# Designing a minibinder against a Flavobacteriaceae TIR domain-containing protein

Target, a TIR domain-containing protein from Flavobacteriaceae: MESIFLSHHFDDQIEPVVECFHRLIKSHDLEVIDGKRLQGELVETKVRELIVSSDAVVVFLSKREDGKTNDWVKHERSIAQTLGKPIIAIIEKGVLNPPQFSGYETMEYDSKNLVKTVLELSENIFGWKEGFGKRIKASLEPDEIVKTVMENYGREKLVQYRFYRKGSWSSWKEATILRMPAGPILEMNGMTEDALVEIQVKTQNQVWTSETVNSNLRIKVI

Starting minibinder: MSRRERRFRRRLRRRVSRLINFLAFLYKLRRRLRRRGYDNGRLTIDYDFEYDDDGDPVAVDLDVTIRMRNDDGDRVDFEFRVRYRLD

Predicted complex (target, then binder):
Amino acid sequence: MESIFLSHHFDDQIEPVVECFHRLIKSHDLEVIDGKRLQGELVETKVRELIVSSDAVVVFLSKREDGKTNDWVKHERSIAQTLGKPIIAIIEKGVLNPPQFSGYETMEYDSKNLVKTVLELSENIFGWKEGFGKRIKASLEPDEIVKTVMENYGREKLVQYRFYRKGSWSSWKEATILRMPAGPILEMNGMTEDALVEIQVKTQNQVWTSETVNSNLRIKVI
Amino acid sequence: MSRRERRFRRRLRRRVSRLINFLAFLYKLRRRLRRRGYDNGRLTIDYDFEYDDDGDPVAVDLDVTIRMRNDDGDRVDFEFRVRYRLD
């Protein structure tokens, strides 16, 4: 997981709260995407493109003076739901007739206690990152690389991986190395069906890199 | 922007900024332990708010527990408490 679309009303009254959500999401090493520049007749098309490019969506349904929430934010939620994106909805206490939610997480924001929402949202974002995509296990080739990995077991950043999705590369992530009787098995988290993976083995003196592959049980590193 | 709103924004930023940094540290620690084979167990953050007479929160006590094990049965067990003032 690399990005979250944050849907919120553009209002000075809630800007301090929205800023806290931005900082919280960024603190999990995630990009925050929003629609601040979306005005004029093409807004809906641009919003859909931004949501499509995001890994997940956080929706903040804040309360206006009339007790209702922003219709545009509800619309952005509907787009995300239609696209099958993971959604967390943060609903301000006292919002009239909030959208009913099925199949995704909701939480309450109370202006008297923002910190409770911060604690709950942080836990949920952590859970999203841990459960995002599939965990895949792969062996390395050739046998010379297997030997190198075992001889250097425990070295920081010995085996790293990254994903190519939607025209861009993720950051490098450290693979878990499972020492099995038949040799090392790499555990990598966050593989999606639309992603390619690249693996790098790095020692003090040398670097080996795989080809960019889809999910594969055996990965050749050169 | 009113004077009340500016004071609210400053207090909110200070109170929450420290908490956000602390949570980021805890979750990064959880990931480091997992990468080192400690993938059995949990990080738990229990919290209790303290309120004033108007019902506004003035502090939160976080009770952090880390109980993790590797496949060899080695353990990492920590428990500690942190108090954050919100006033």

All structures and binding effects described here were computed, and none should be taken as an experimental finding.

## Step 1: F49D

Following F49D, the complex was predicted to be less stable than with the starting design, our initial running best. Phe49, on the binder's first strand, had lain across target Asn113, Val115 and Lys116. Aspartate offered only a hydrogen bond to Asn113, probably poor compensation for the lost nonpolar cover.

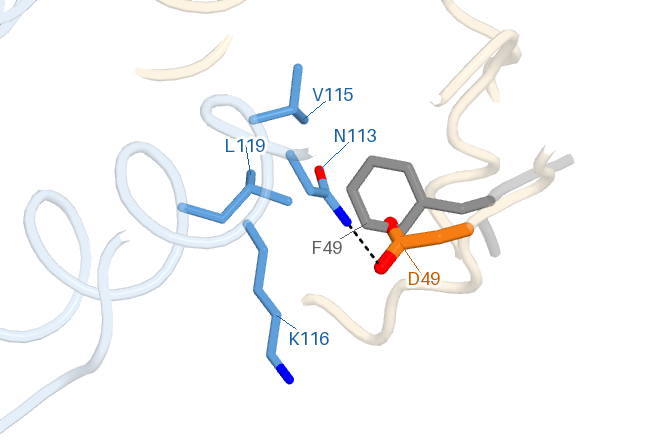
F49D beside target Asn113, Val115, Lys116 and Leu119, with the old side chain gray, the new one orange and target residues blue. The close-ups each come from a single predicted structure, whose polar contacts are dashed; the text follows the consensus of the predictions, so the two can differ.

## Step 2: L19Y

With L19Y on the binder, predicted affinity fell far below the running best. Leu19, in the binder's first helix, had touched both Val115 and Leu119 of the target, while tyrosine kept only Val115. A long, polar-tipped ring may be a poor fit for this aliphatic patch.

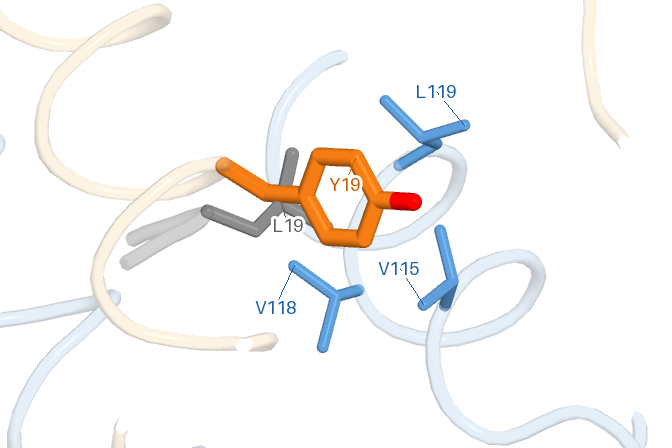
L19Y with target Val115, Val118 and Leu119.

## Step 3: R9F

R9F was probably indistinguishable from the running best in modelled binding. Arginine and phenylalanine both rested against target Pro16 from this early position in the helix, suggesting that the arginine's carbon chain served as well as a ring.

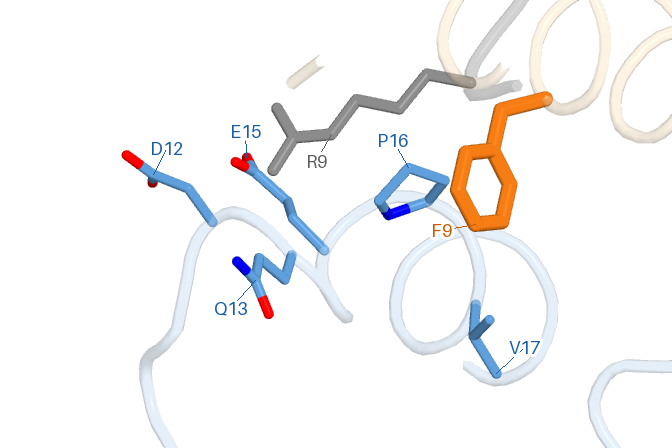
R9F near target Gln13, Pro16 and Val17.

## Step 4: L12F and K28A

Following L12F and K28A, both in the first helix, the modelled complex was less stable. Phe12 met target Leu114 just as leucine had, and Ala28 gave up the lysine's marginal contact with target Asp29. These small differences do not explain the decline or show which mutation caused it.

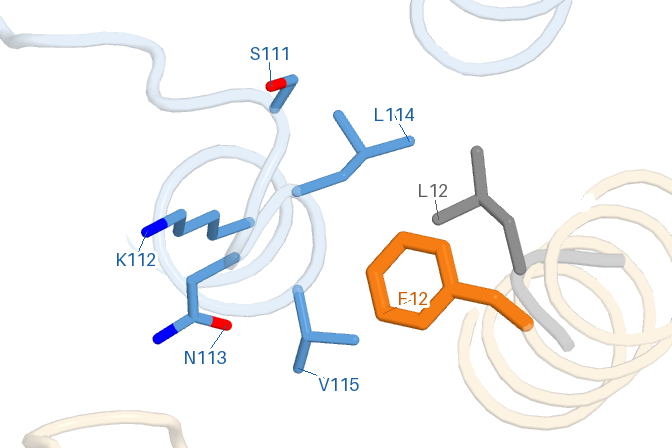
L12F near target Asn113, Leu114 and Val115, with the old binder laid onto the new pose.

## Step 5: L12F and V16W

The variant carrying L12F and V16W had much lower predicted affinity than the running best. Binder Leu12 and Val16 had shared target Leu114, with Val16 also reaching Cys20. The variant could not be placed reliably on the target, so its contacts are unknown. Crowding by two large rings a helical turn apart is plausible, but tryptophan was never tried alone.

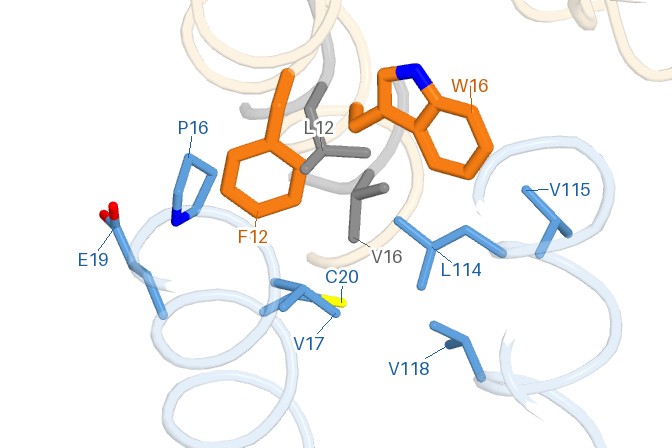
L12F and V16W with target Cys20, Leu114 and Val115.

## Step 6: R9L and F49L

R9L with F49L was predicted to bind about as tightly as the running best. Position 9 moved from target Pro16 to Val17 and Ser111, while Leu49 held only target Val115. Elsewhere, binder Met1 and Arg13 picked up target Gln13 and Glu19, respectively, and binder Val16 lost target Cys20. Gains and losses may have cancelled.

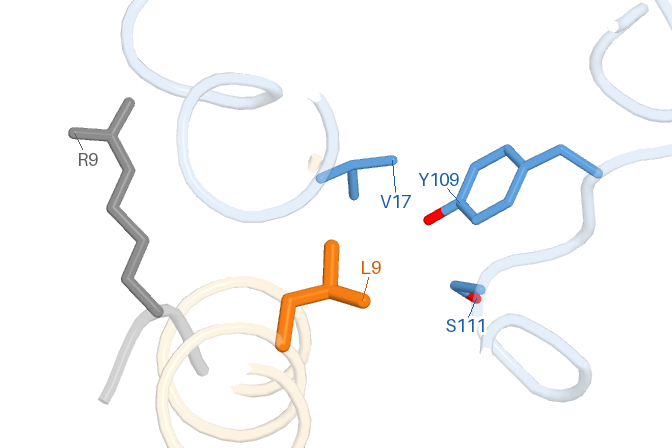
R9L with target Val17, Tyr109 and Ser111, the old binder laid onto the new pose.

## Step 7: A24L

Following A24L, the computed complex was far less stable. Ala24, in the first helix, had just grazed target Ser27. Leucine made fuller contact, while farther along the helix binder Arg34 lost its salt bridge to target Glu130. A bulky nonpolar group may sit badly against this small polar residue, though the contacts hardly explain so large a drop.

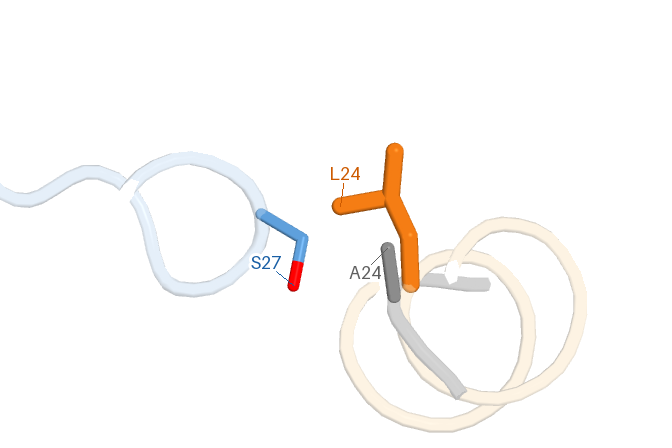
A24L opposite target Ser27.

## Step 8: R13K

With R13K, predicted affinity matched the running best. Lysine turned this helix position's glancing contact with target Glu19 into a salt bridge. Exposed ion pairs often gain little once the cost of shedding water is paid, which may be why it brought no advantage.

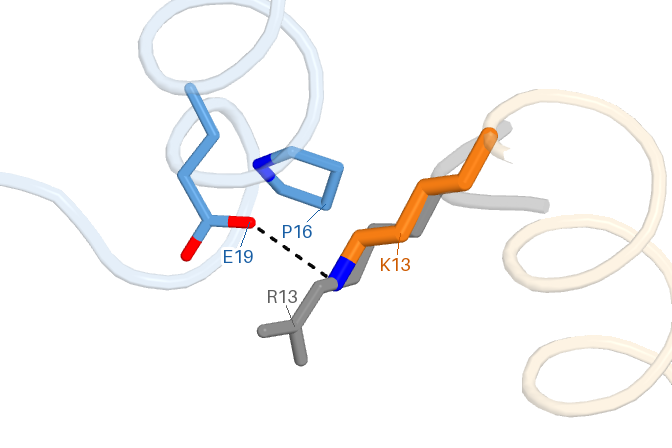
R13K with target Pro16 and Glu19.

## Step 9: I20M

I20M was probably looser than the running best, according to the prediction. Both side chains reached from the helix to target Arg23 and Leu24, so no lost contact accounts for it. Branched isoleucine may fill the space better, and methionine is more costly to hold still.

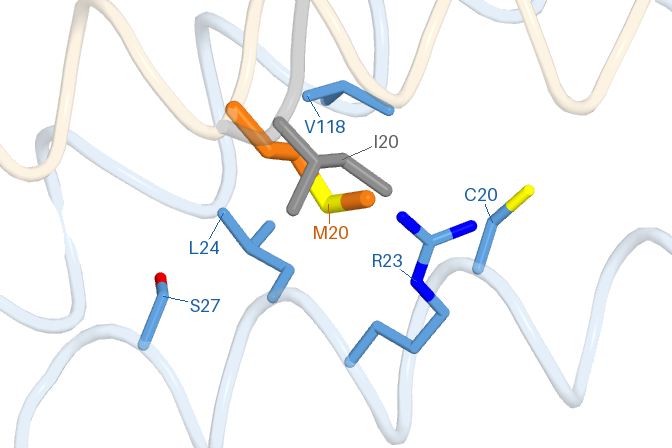
I20M among target Cys20, Arg23, Leu24, Ser27 and Val118.

## Step 10: A24D

Following A24D, the predicted complex was about equally stable. Aspartate sat more closely against target Ser27 than alanine had. Binder Asn21 gained a hydrogen bond to target Arg23, binder Ile20 reached target Cys20, and binder Arg30 replaced Arg34 as the partner of target Glu130. Since Arg34 also lost that bridge with A24L, the difference may lie in these compensating contacts, or in a polar group better suiting the serine.

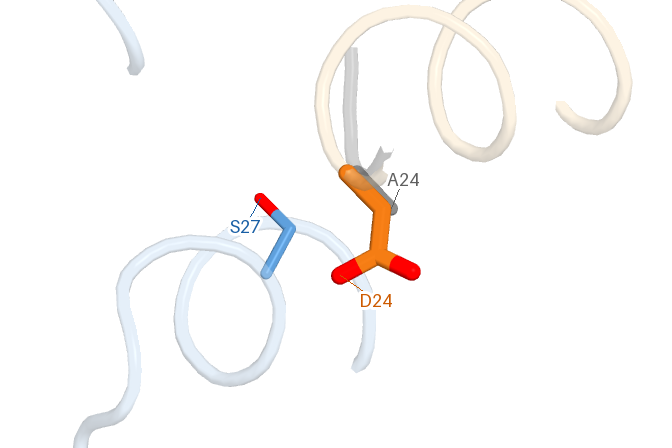
A24D opposite target Ser27, with the old binder laid onto the new pose.

## Step 11: F8D and K28P

With F8D and K28P on the binder, predicted affinity dropped sharply relative to the running best. Position 8 had no consistent target contact before or after, and position 28 lost only its faint touch on target Asp29. Proline disrupts backbone hydrogen bonding within a helix, so I suspect damage to the binder's first helix, although the two mutations were not separated.

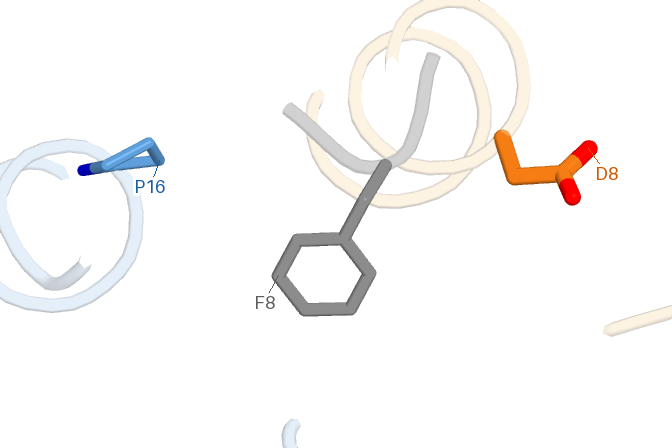
F8D with target Pro16.

## Step 12: L19A and Y51F

L19A with Y51F was predicted to be looser than the running best. Ala19 lost target Leu119 and scarcely reached Val115, which binder Leu86 also let go. On the first strand, position 51 only brushed target Asn113 with either ring. The thinner hydrophobic contact is the likelier cause, consistent with L19Y also losing Leu119, but Y51F may have contributed.

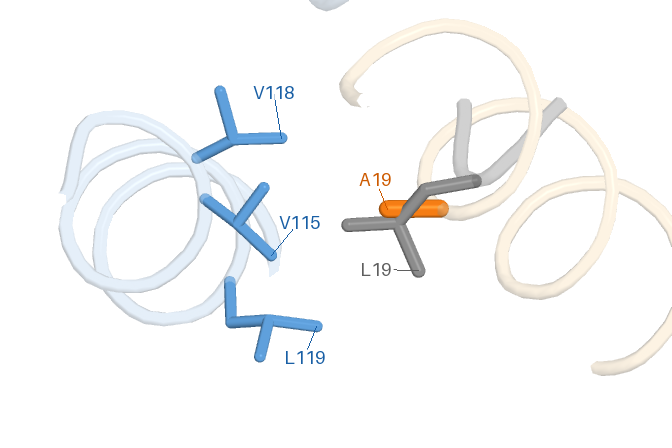
L19A with target Val115, Val118 and Leu119.

## Step 13: P57A

Following P57A, the complex was predicted to be more stable, and this variant became the running best. Pro57, in a binder loop, had leaned on target Lys112 and Asn113. Alanine kept the Asn113 contact and made a backbone-to-backbone hydrogen bond with Lys112, plausibly using the amide hydrogen that proline lacks. Binder Tyr51 also gained a hydrogen bond to Asn113, and binder Asp54 a backbone hydrogen bond with Lys112, suggesting that the two loops had settled together.

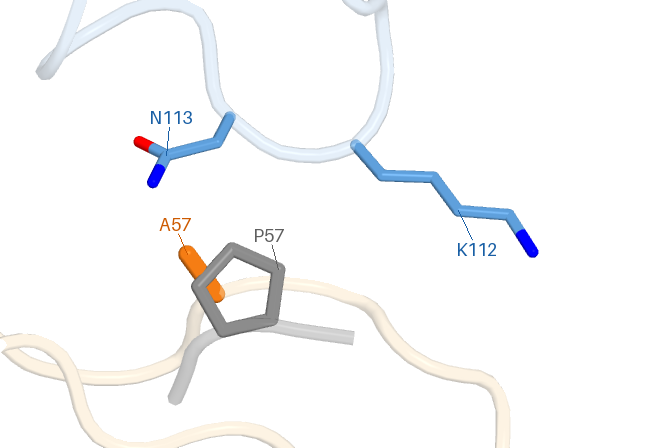
P57A beside target Lys112 and Asn113.

## Step 14: S17F and D56F

With S17F and D56F added, predicted affinity rose above the running best, and both were carried forward alongside P57A. In the helix, Ser17 had touched and hydrogen-bonded to target Arg23; phenylalanine gave up that bond but spread across target Glu19, Cys20 and Arg23. In the loop, Phe56 lay against target Lys112, as aspartate had. Rings can cover the carbon chains of charged residues, which might help at either site, but neither mutation was tested alone.

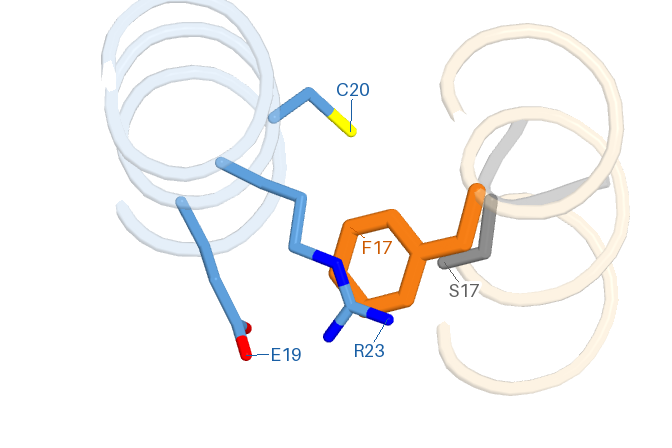
S17F with target Glu19, Cys20 and Arg23.

## Step 15: R35V

R35V was probably indistinguishable in predicted binding from the new running best. Arg35, late in the first helix, had touched target Glu174 and Thr176 and formed a salt bridge with the glutamate. Valine retained contact with Glu174 and made a backbone hydrogen bond with Thr176, so the charge appeared dispensable.

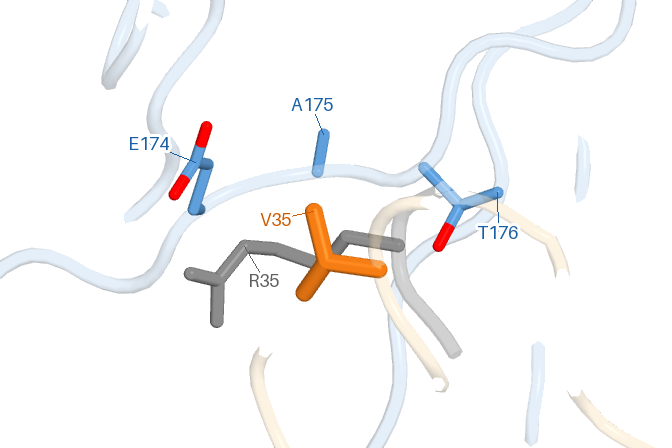
R35V near target Glu174, Ala175 and Thr176.

## Step 16: D54P

Following D54P, the modelled complex was about as stable as the running best. The backbone hydrogen bond between this loop position and target Lys112 survived. The contact seemed to depend on the main chain, which could accommodate proline here.

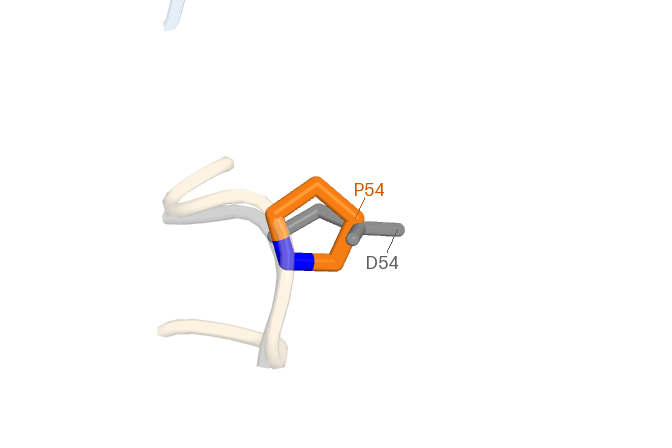
D54P, with no target residue close enough to be drawn.

## Step 17: R34K

The R34K variant matched the running best in predicted affinity. At this helix position, lysine preserved the salt bridge to target Glu130 and avoided the arginine's close approach to the like-charged target Arg135. Any relief from repulsion was apparently too small to matter.

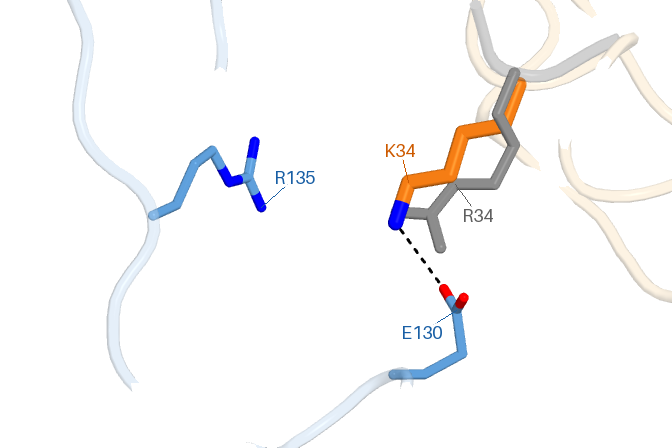
R34K with target Glu130 and Arg135.

## Step 18: R30A and F49L

R30A with F49L was expected to bind much like the running best, which stayed in place. Ala30 nearly lost the helix contact that arginine had made with target Phe126, and Leu49 kept target Val115 and Lys116 but not Asn113. Binder Arg35 lost its salt bridge and Leu62 left target Leu119, while new contacts included binder Lys28 pairing with target Asp29 and binder Val60 meeting target Val115. As in step 6, leucine seemed an adequate nonpolar stand-in at position 49, though always in company with another mutation.

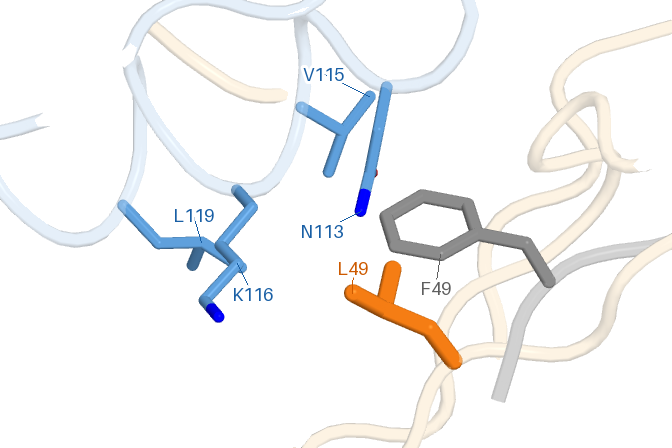
F49L with target Asn113, Val115, Lys116 and Leu119.

## The final design and what the target favors

The best design overall came from step 14 and carried S17F, D56F and P57A. It was predicted to bind better than the starting design, with a confidently modelled interface.

Final sequence: MSRRERRFRRRLRRRVFRLINFLAFLYKLRRRLRRRGYDNGRLTIDYDFEYDDDGFAVAVDLDVTIRMRNDDGDRVDFEFRVRYRLD

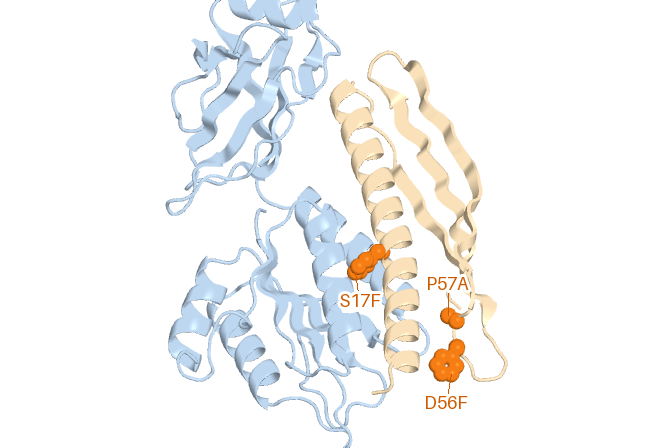
The whole final complex, with the target pale blue, the binder pale orange and side chains that differ from the start shown as orange spheres.

The predictions favor a closely fitted nonpolar face against the target's helices. Binder Val16 and Ile20 covered target Cys20, Arg23 and Leu24, while binder Leu19, Leu23, Tyr47, Phe49, Leu62 and Leu86 gathered around target Val115 and Leu119. Leucine was preferred at position 19, isoleucine at 20, and phenylalanine or perhaps leucine at 49. Binder Tyr27 extended the interface over target His28, Ser122 and Phe126, but was never varied.

At the target's Lys112 and Asn113 loop, the predictions favor backbone hydrogen bonding, with alanine in place of proline at binder position 57. Phenylalanines at 17 and 56 helped as a pair. The binder's arginines at 9, 13, 34 and 35 were more forgiving, and swapping them brought no predicted gain.

The changes to avoid, on these predictions, are aspartate at binder position 49, tyrosine at 19, methionine at 20 and leucine at 24, where alanine or aspartate sufficed. Paired mutations also argue, less directly, against large rings at 12 and 16, alanine at 19, and proline within the first helix.